# Tuning a minibinder against a beta-lactamase-related protein

The target is a beta-lactamase-related domain-containing protein, and the sequence used here may cover just one domain of it.

Target sequence: MARLTDGDRERLRAAFDRQLAVGLHHGAQLAVYVDGELAANFAGGTSGPDGGETTSETRHLLFSCTKPYAGVGLHQLVERGEADYDDAVVEHWPEFADAGTTKSEITLRHVLSHTAGVPYGEFDDAAEQWGDWDAVVRAMEEIEPVFDPGETPAYHTFNYGWLVGELVRRLSGQHVDEFVAENVFEPLGMERTSIGLGPEEDDDVATLSGFEAFDRCRDPGEGLGVPAAESAEAFNAEAVRRAVIPAANGVGTAADMARFYACIANGGQLDGTRVLDSETVAEATRTHAETDSDGTLSRPARYGLGFWTGGLANDMFGSLSRERMFGHAGLGSVFGWGDPELNVGFAYVTNGIREESWEHAARVAGLSDAVRLALAE

The binding site combines helices and loops. The target's helices supply R11, A15, R18 and a stretch from W358 to L373, while its loops supply F214, D215 and the region from G311 to R322. Our binder is a 69-residue miniprotein that meets this surface with its first and third helices.

Starting binder: MDRIREFFLDFIEFYMELFKEFFRGDGDDDFPEEFEEFLEEVREAKNPAEIRAILDRFFSFVNDRFYRR

A model of the two together, with the target as the first chain:
């Protein structure tokens, strides 16, 4: 018996279509896996203001929903015995910090939980260098902590990706985009997903648009602090799309992302393929750090290892959020989550960056809560 | 403001439909009344910040009633 009924899908479709009709974004996708099977897969609207039809195959920029993909690559290397979460980064990357410094105490766990103390820096503004991995490595070797490792959570907007990516390279001998493609995307059949675009790959990625806020009562420091239109322009640029930005420039579909979350929600396996051991999933998806006011985002945050975790009444997971939920948002436009109790993988992908994060949270919450209600019985 | 109000009226009505059978178990007569109160608050809201505040309370209300503590 299908746990998501035809009536449930009709209600989800109506909410999804309403968002397009009122103009929250030009195009979107919604996908839901239940009990390891694709139960909903919607697409609608256009792939940009002048784009063609959005289909279930249209690739979208995923922003920070990229972070869990890179994170799983590092988890796999820990499973293989190449590192331990409590290893100092310098153990695997000696050039990262001088011995005896506060920076030399940063661990893999600190990086993955956003407690490393290097949340942002001048390299965030150096988009022309993001495609040069030597520049990335140098920037991370030169960055200085703004707080002691483990002291407080502060979302590491780009630096999470730079640090995880270089750790994957040092531990595996492969660049992070190749490692994750071979060890995560390909095994799961996520055929429309990559971190960045290959140099010769067709750029069929939906054009991003920035959408002004309903209300400009945004507090200073919220989100990235950059207008939605500027973010759209930056990530529509070919150079940025073709770089490897493990924190921010994954491309893919809602169906692929929902499949990824279905795998993690099912203890790290799907359709006879194991991506992570169940013990690794449990460790990665439990809360490792939490705060009432994140040092970067200036709002409550809860972090696993490469994932956000749920359990706040009005967080991005919806009004029915639970602690055991895990997922990630992508800059005012994308959200994915898994729930191991319900055995659900969920992904919501749009080409419309909402200026205010609460507006994006609201449009996702209705869809997320509809799924949870349908399955709660 | 009209566009924002219309969207969030539709938003609360969507939740009413989703939760209709779930909240009306055991003859709880305050269920329709509370949703109507939130709808009225949105109708009377003067700016988007008021709507944001209404939604924060609405989400807490839905969470509390669904999980029953």
């Amino acid at each position: 018996m299908a746990r998501l009924t035809d009536g449930d899908r009709e209600r989800l479709r109506a909410a999804f279509d309403r968002q397009l009709a009122v103009g929250l974004h030009h195009g979107a996708q919604l996908a839901v896996y239940v009990d390891g099977e694709l139960a909903a897969n919607f697409a609608g609207g256009t792939s940009g203001p002048d784009g063609g039809e959005t289909t279930s195959e249209t690739r979208h920029l995923l922003f920070s929903c990229t972070k869990p993909y890179a994170g799983v690559g590092l988890h796999q290397l820990v499973e293989r015995g190449e590192a331990d979460y409590d290893d100092a980064v310098v153990e695997h990357w000696p050039e990262f910090a001088d011995a005896g410094t506060t920076k030399s105490e940063i661990t893999l766990r600190h990086v993955l939980s956003h407690t490393a103390g290097v949340p942002y820096g001048e390299f965030d503004d150096a988009a022309e260098q993001w495609g040069d991995w030597d520049a990335v490595v140098r920037a991370m070797e030169e960055i200085e902590p703004v707080f002691d490792p483990g002291e407080t959570p502060a979302y590491h907007t780009f630096n999470y990706g730079w640090l995880v990516g270089e750790l994957v390279r040092r531990l595996s001998g492969q660049h992070v985009d190749e490692f994750v493609a071979e060890n995560v995307f390909e095994p799961l059949g996520m055929e429309r997903t990559s971190i960045g675009l290959g140099p010769e790959e067709d750029d069929d990625v939906a054009t991003l648009s920035g959408f002004e806020a309903f209300d400009r009562c945004r507090d200073p420091g919220e989100g990235l602090g950059v207008p939605a239109a500027e973010s759209a322009e930056a990530f529509n640029a070919e150079a940025v799309r073709r770089a490897v930005i493990p924190a921010a420039n994954g491309v893919g579909t809602a169906a692929d992302m929902a499949r990824f979350y279905a795998c993690i929600a099912n203890g790290g396996q799907l359709d006879g393929t194991r991506v992570l051991d169940s013990e690794t999933v449990a460790e990665a998806t439990r809360t490792h750090a939490e705060t009432d006011s994140d040092g970067t985002l200036s709002r409550p945050a809860r972090y696993g290892l490469g994932f956000w975790t749920g359990g706040l009444a009005n967080d991005m997971f919806g009004s029915l959020s639970r602690e055991r939920m895990f997922g990630h948002a992508g800059l005012g436009s994308v959200f994915g989550w898994g729930d191991p109790e319900l055995n659900v993988g969920f992904a919501y992908v749009t080409n419309g960056i909402r200026e205010e994060s609460w507006e994006h949270a609201a449009r996702v919450a209705g869809l997320s809560d509809a799924v949870r209600l349908a399955l709660a019985e | 403001m009209d566009r924002i109000r219309e969207f969030f009226l539709d938003f609360i009505e969507f939740y009413m439909e989703l939760f209709k059978e779930f909240f009306r178990g055991d003859g709880d007569d305050d269920f329709p009344e509370e949703f109507e109160e939130f709808l009225e608050e949105v109708r009377e809201a003067k700016n988007p910040a008021e709507i944001r505040a209404i939604l924060d309370r609405f989400f807490s209300f839905v969470n509390d009633r669904f999980y029953r503590r």

All structures and binding effects here are computed by a prediction model, so they are presumably reasonable guesses, but none is a measurement. Each design adds mutations to the baseline, the best binder so far, and is compared with it.

## Design 1: F66H/Y67F

Both positions lie at the end of the binder's third helix. F66 rests against the target's L320, L373 and A376. Y67 touches target L320 and R322 and hydrogen-bonds to the L320 backbone.

Predicted affinity is compromised by F66H/Y67F, and the starting binder remains the baseline. The model cannot place the variant with confidence, so there are no new contacts to read. A polar histidine may suit that greasy patch poorly, though Y67 loses its hydroxyl at the same time.

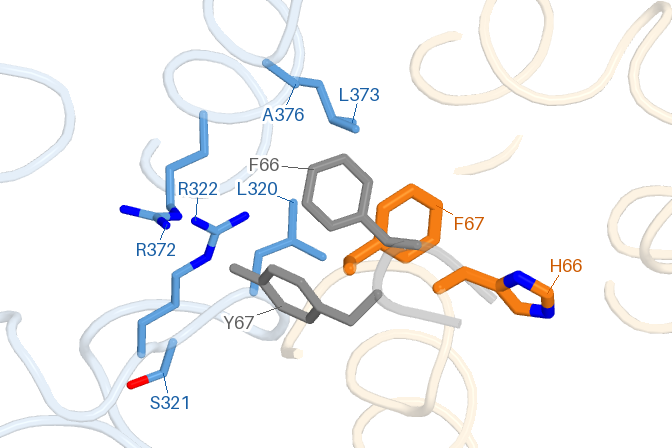
F66H/Y67F near target L320, R322, L373 and A376, with old side chains in gray, new ones in orange and target residues in blue. Each close-up shows one of several predicted models, with close polar atoms joined by dashes; the description keeps to bonds found in a majority of the models.

## Design 2: E17Q/P48H

E17, in the binder's first helix, has no lasting contact with the target. P48, at the start of the third helix, sits against target F214 and D215.

Introduced into this binder, E17Q/P48H is a predicted setback, and the baseline stays. Again, no reliable pose emerges. Proline is compact and often fits well at the start of a helix, so its loss is a plausible cause, but the charge change at position 17 could also matter.

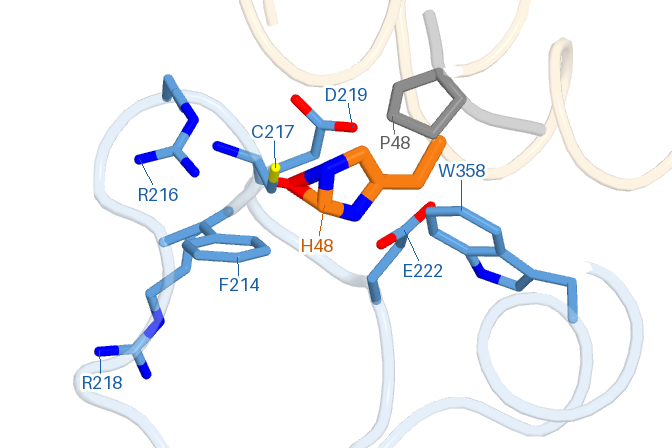
P48H beside target F214, C217 and E222.

## Design 3: F59Y/N63V

In the third helix, binder F59 lies against target S319 and A365. One turn along, N63 hydrogen-bonds to the S319 backbone.

The computed verdict on F59Y/N63V is reduced binding, so neither mutation is kept. The binder's placement is uncertain. Valine's side chain cannot make asparagine's hydrogen bond, and tyrosine brings a hydroxyl that may be awkward to bury. Either could be responsible.

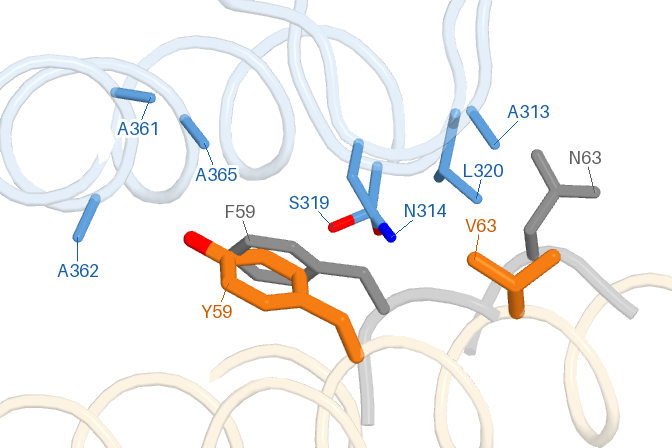
F59Y/N63V near target A313, S319, L320 and A365.

## Design 4: F59Y/F66H

This design changes the binder phenylalanines at 59, which touches target S319 and A365, and 66, which touches target L320, L373 and A376.

The binder bearing F59Y/F66H is expected to stick less well than the baseline, and it is dropped. It too lacks a dependable pose. Both mutations make a nonpolar ring more polar, which may weaken its packing, but neither has been tested alone.

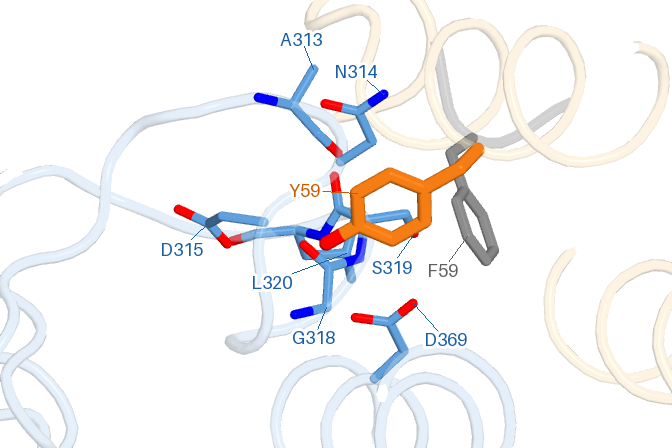
F59Y near target N314, S319 and D369, with the variant laid onto the earlier design's pose.

## Design 5: D56S/N63R

Binder D56, in the third helix, only grazes target N314. N63 holds the hydrogen bond to the target's S319 backbone.

In the model, D56S/N63R greatly stabilizes the complex, and it becomes the baseline.

R63 hydrogen-bonds to the backbone of target G311, S319 and S321 and lies against A313. S56 just brushes target N314 and W358. Elsewhere, binder R52 gains a salt bridge to D215, F59 reaches W358 and V62 meets L320, while F7 leaves target V22. Arginine's long reach and multiple hydrogen-bond donors suit a loop with exposed carbonyls. That is the likeliest explanation, although removing the charge at position 56 may contribute.

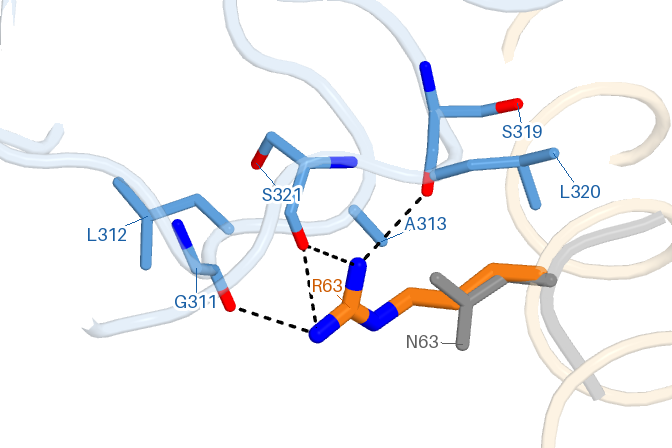
N63R at the target loop containing G311, A313, S319 and S321.

## Design 6: R52W/S60V

Binder R52, in the third helix, forms salt bridges with target D215 and E222 and leans on W358. S60 makes only glancing contact with target A313 and N314.

When you put R52W/S60V into the binder, predicted affinity falls sharply. The baseline is unchanged.

W52 packs against target E356 and W358, without the salt bridges, and V60 skims A313. Binder R63 adds packing against S319, but F8, F22 and V62 lose their contacts with target A362, A376 and L320, respectively. Those scattered losses suggest that the bulkier side chains disturb how the binder sits.

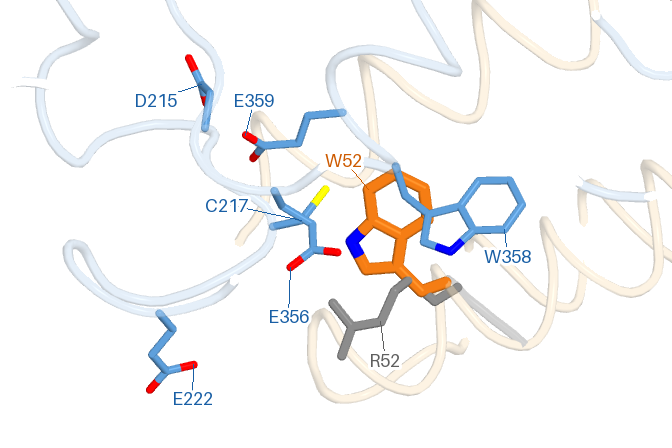
R52W among target D215, E222, E356 and W358.

## Design 7: E21R/R52S

E21, in the binder's first helix, lightly touches target R11. R52 pairs with target D215 and E222 and contacts W358.

Modelled affinity is compromised by E21R/R52S, and the pair is discarded.

R21 hydrogen-bonds to the target's L373 backbone, while S52 keeps only the W358 contact. Binder F7 regains target V22, and V62 loses L320. Serine may be too small to make up for the lost salt bridges. Placing a positive charge near target R11 could also be costly.

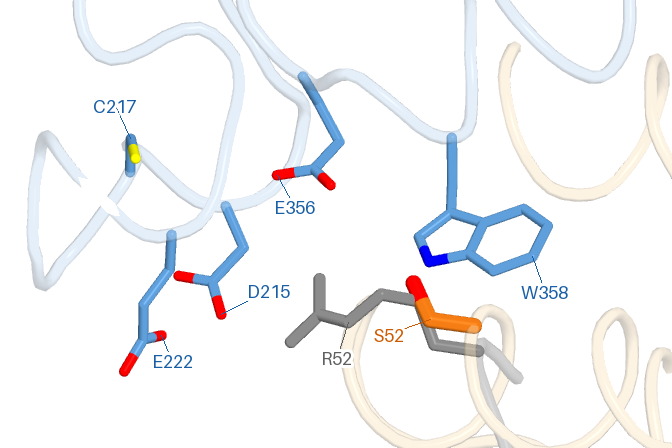
R52S near target D215, E222 and W358.

## Design 8: F11H/R63K/Y67F

Binder F11, in the first helix, covers target A362. R63 bonds to the backbone of target G311, S319 and S321 and touches A313. Y67 rests on target L320 and bonds to its backbone.

F11H/R63K/Y67F is a large predicted setback for binding, so the baseline stands.

H11 still touches A362, and F67 lies against L320 and R322. K63 retains only the bond to G311. Binder F8 gains target W358, but F59 loses it, and R52 loses its bridge to D215. Lysine preserves the charge but lacks arginine's broad hydrogen-bonding head, which probably explains part of the drop. The more polar ring at position 11 may add to it.

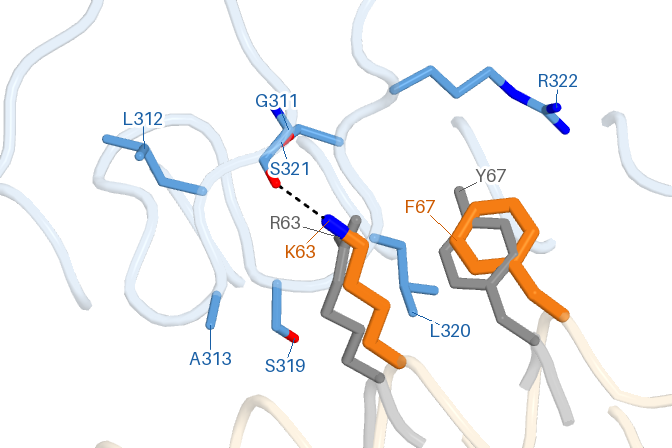
R63K/Y67F beside target G311, S319, L320, S321 and R322.

## Design 9: R52Y/Y67F

Binder R52 still bridges to target D215 and E222 and touches W358. Y67 still packs and hydrogen-bonds at target L320.

The predicted verdict on R52Y/Y67F is improved binding, making this the new baseline.

Y52 packs against target E356 and W358, and F67 against L320 and R322. Toward the binder's N-terminus, the M1 backbone bonds to target D215, F7 meets F214 and F8 meets W358. The old salt bridges and the Y67 hydroxyl appear dispensable, so Y67F is unlikely to be the main problem in designs 1 and 8.

Tryptophan at position 52 touches the same target residues in design 6, so those contacts alone do not explain the difference. Tyrosine's smaller ring may fit better, or the accompanying mutations may decide it.

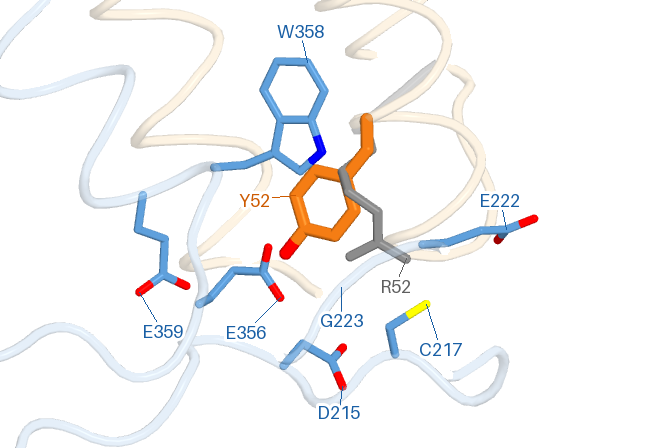
R52Y near target D215, E222, E356 and W358.

## Design 10: Y15A/Y52W/F59R

Binder Y15, in the first helix, packs against target G366 and D369 and hydrogen-bonds to D369 and the A365 backbone. Y52 touches target E356 and W358, while F59 touches S319, W358 and A365.

With Y15A/Y52W/F59R, the binder is expected to stick far less well than the baseline, and none of these is kept. The model finds no convincing pose. Alanine gives up both the ring and the hydroxyl of Y15, and arginine puts a charge into a largely nonpolar contact. Tryptophan may also crowd position 52, but the effects cannot be separated.

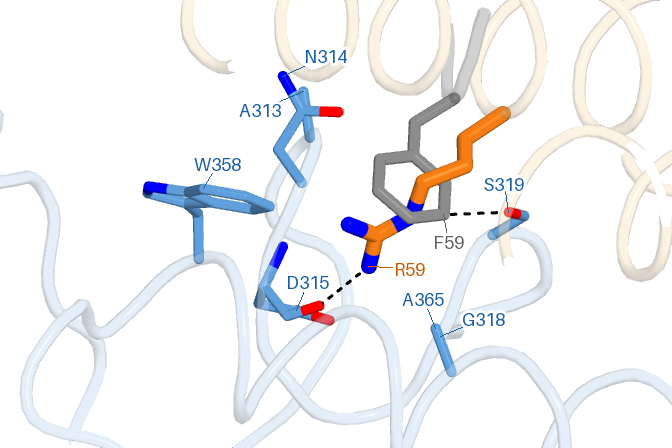
F59R near target S319, W358 and A365.

## Design 11: I4T/F22A/A49G

In the binder's first helix, I4 touches target D215, and F22 touches L373 and A376. In the third, A49 lies against target E222.

I4T/F22A/A49G stabilizes the modelled complex and is carried forward as the baseline.

T4 hydrogen-bonds to D215 through both backbone and side chain. A22 keeps the L373 contact, while G49 has no persistent partner. Binder E21 now forms a salt bridge with target R11, and F23 reaches L373. A hydroxyl plausibly suits aspartate better than isoleucine does, and shrinking residue 22 may let its neighbors settle closer. The credit belongs to the set.

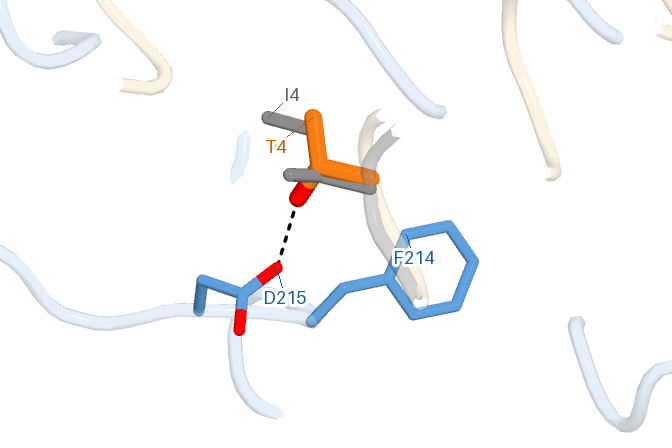
I4T beside target F214 and D215.

## Design 12: F14Y/N47T

F14, in the binder's first helix, lies on target A15, G366 and A370. N47 sits in a binder loop and makes no regular contact with the target.

When you put in F14Y/N47T, predicted affinity roughly holds, and the baseline is retained.

Y14 keeps A15 and G366 and adds a hydrogen bond to the G366 backbone, but loses A370. T47 remains uninvolved, and binder P48 loses its contact with target C217. The new bond may simply offset the lost packing.

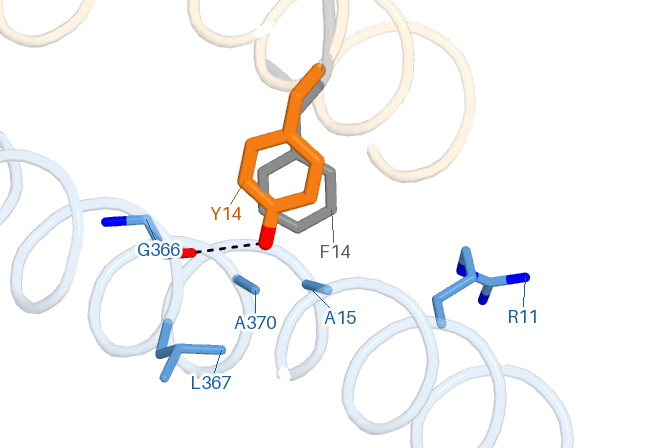
F14Y among target A15, G366 and A370.

## Design 13: F23A/R63V

Binder F23, in the first helix, rests on target L373. R63 bonds to the backbone of target G311, S319 and S321 and packs against A313 and S319.

Predicted affinity is severely compromised by F23A/R63V, leaving the baseline in place.

A23 no longer holds a target contact, and V63 only packs against L320. Binder A22 loses L373, and F59 trades target S319 for M316. Losing the arginine's hydrogen bonds probably matters, consistent with design 8, though the thinner packing around L373 may share the blame.

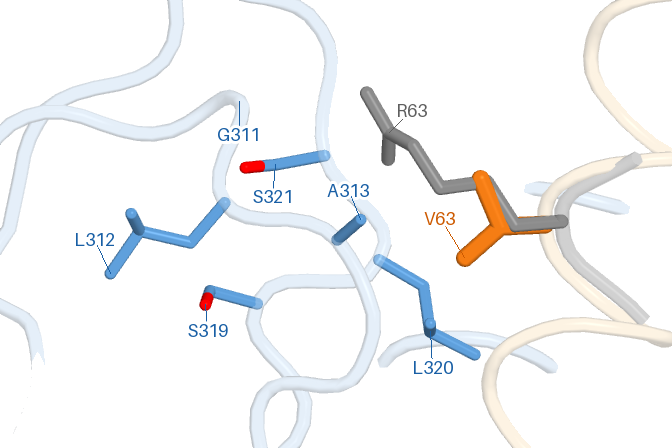
R63V at the target loop containing G311, S319, L320 and S321.

## The resulting binder

The best overall is design 11, which carries I4T/F22A/A49G/R52Y/D56S/N63R/Y67F. It is predicted to bind far better than the starting binder, with a confidently modelled interface.

Final binder: MDRTREFFLDFIEFYMELFKEAFRGDGDDDFPEEFEEFLEEVREAKNPGEIYAILSRFFSFVRDRFFRR

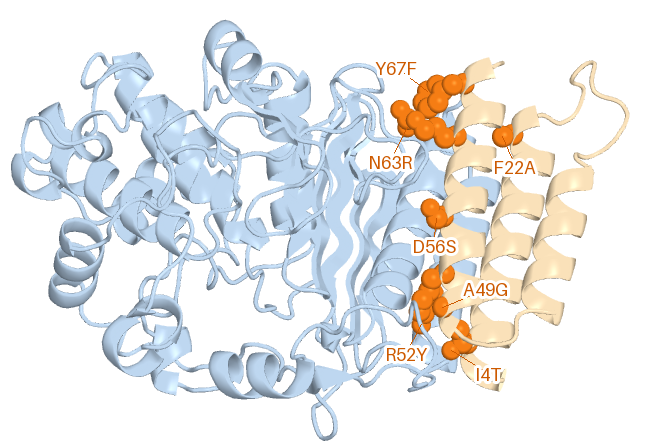
The final complex, with the target in pale blue, the binder in pale orange and side chains that differ from the start as orange spheres.

## What this target wants

The predictions favor a broad nonpolar face with well-placed polar anchors, although every mutation is tested in company. The clearest preference is for arginine at binder position 63, bonding to the backbone of target G311, S319 and S321.

Aromatic binder residues provide much of the packing: F7, F8 and F11 around target A362, Y52 and F59 at W358, and F19, F23, F66 and F67 across L373 and L320. Binder position 14 appears to accept phenylalanine or tyrosine, while 22 and 56 can be small.

Polar target residues get matching partners in the favored design. Binder Y15 hydrogen-bonds to D369 and T4 to D215, while binder D10 and E21 pair with target R18 and R11.

The predictions argue against designs with lysine or valine at binder position 63, tryptophan or serine at 52, or more polar replacements for F11, F59 and F66. Designs that strip the ring from Y15 or F23, or swap P48 for histidine, also fare worse in the model.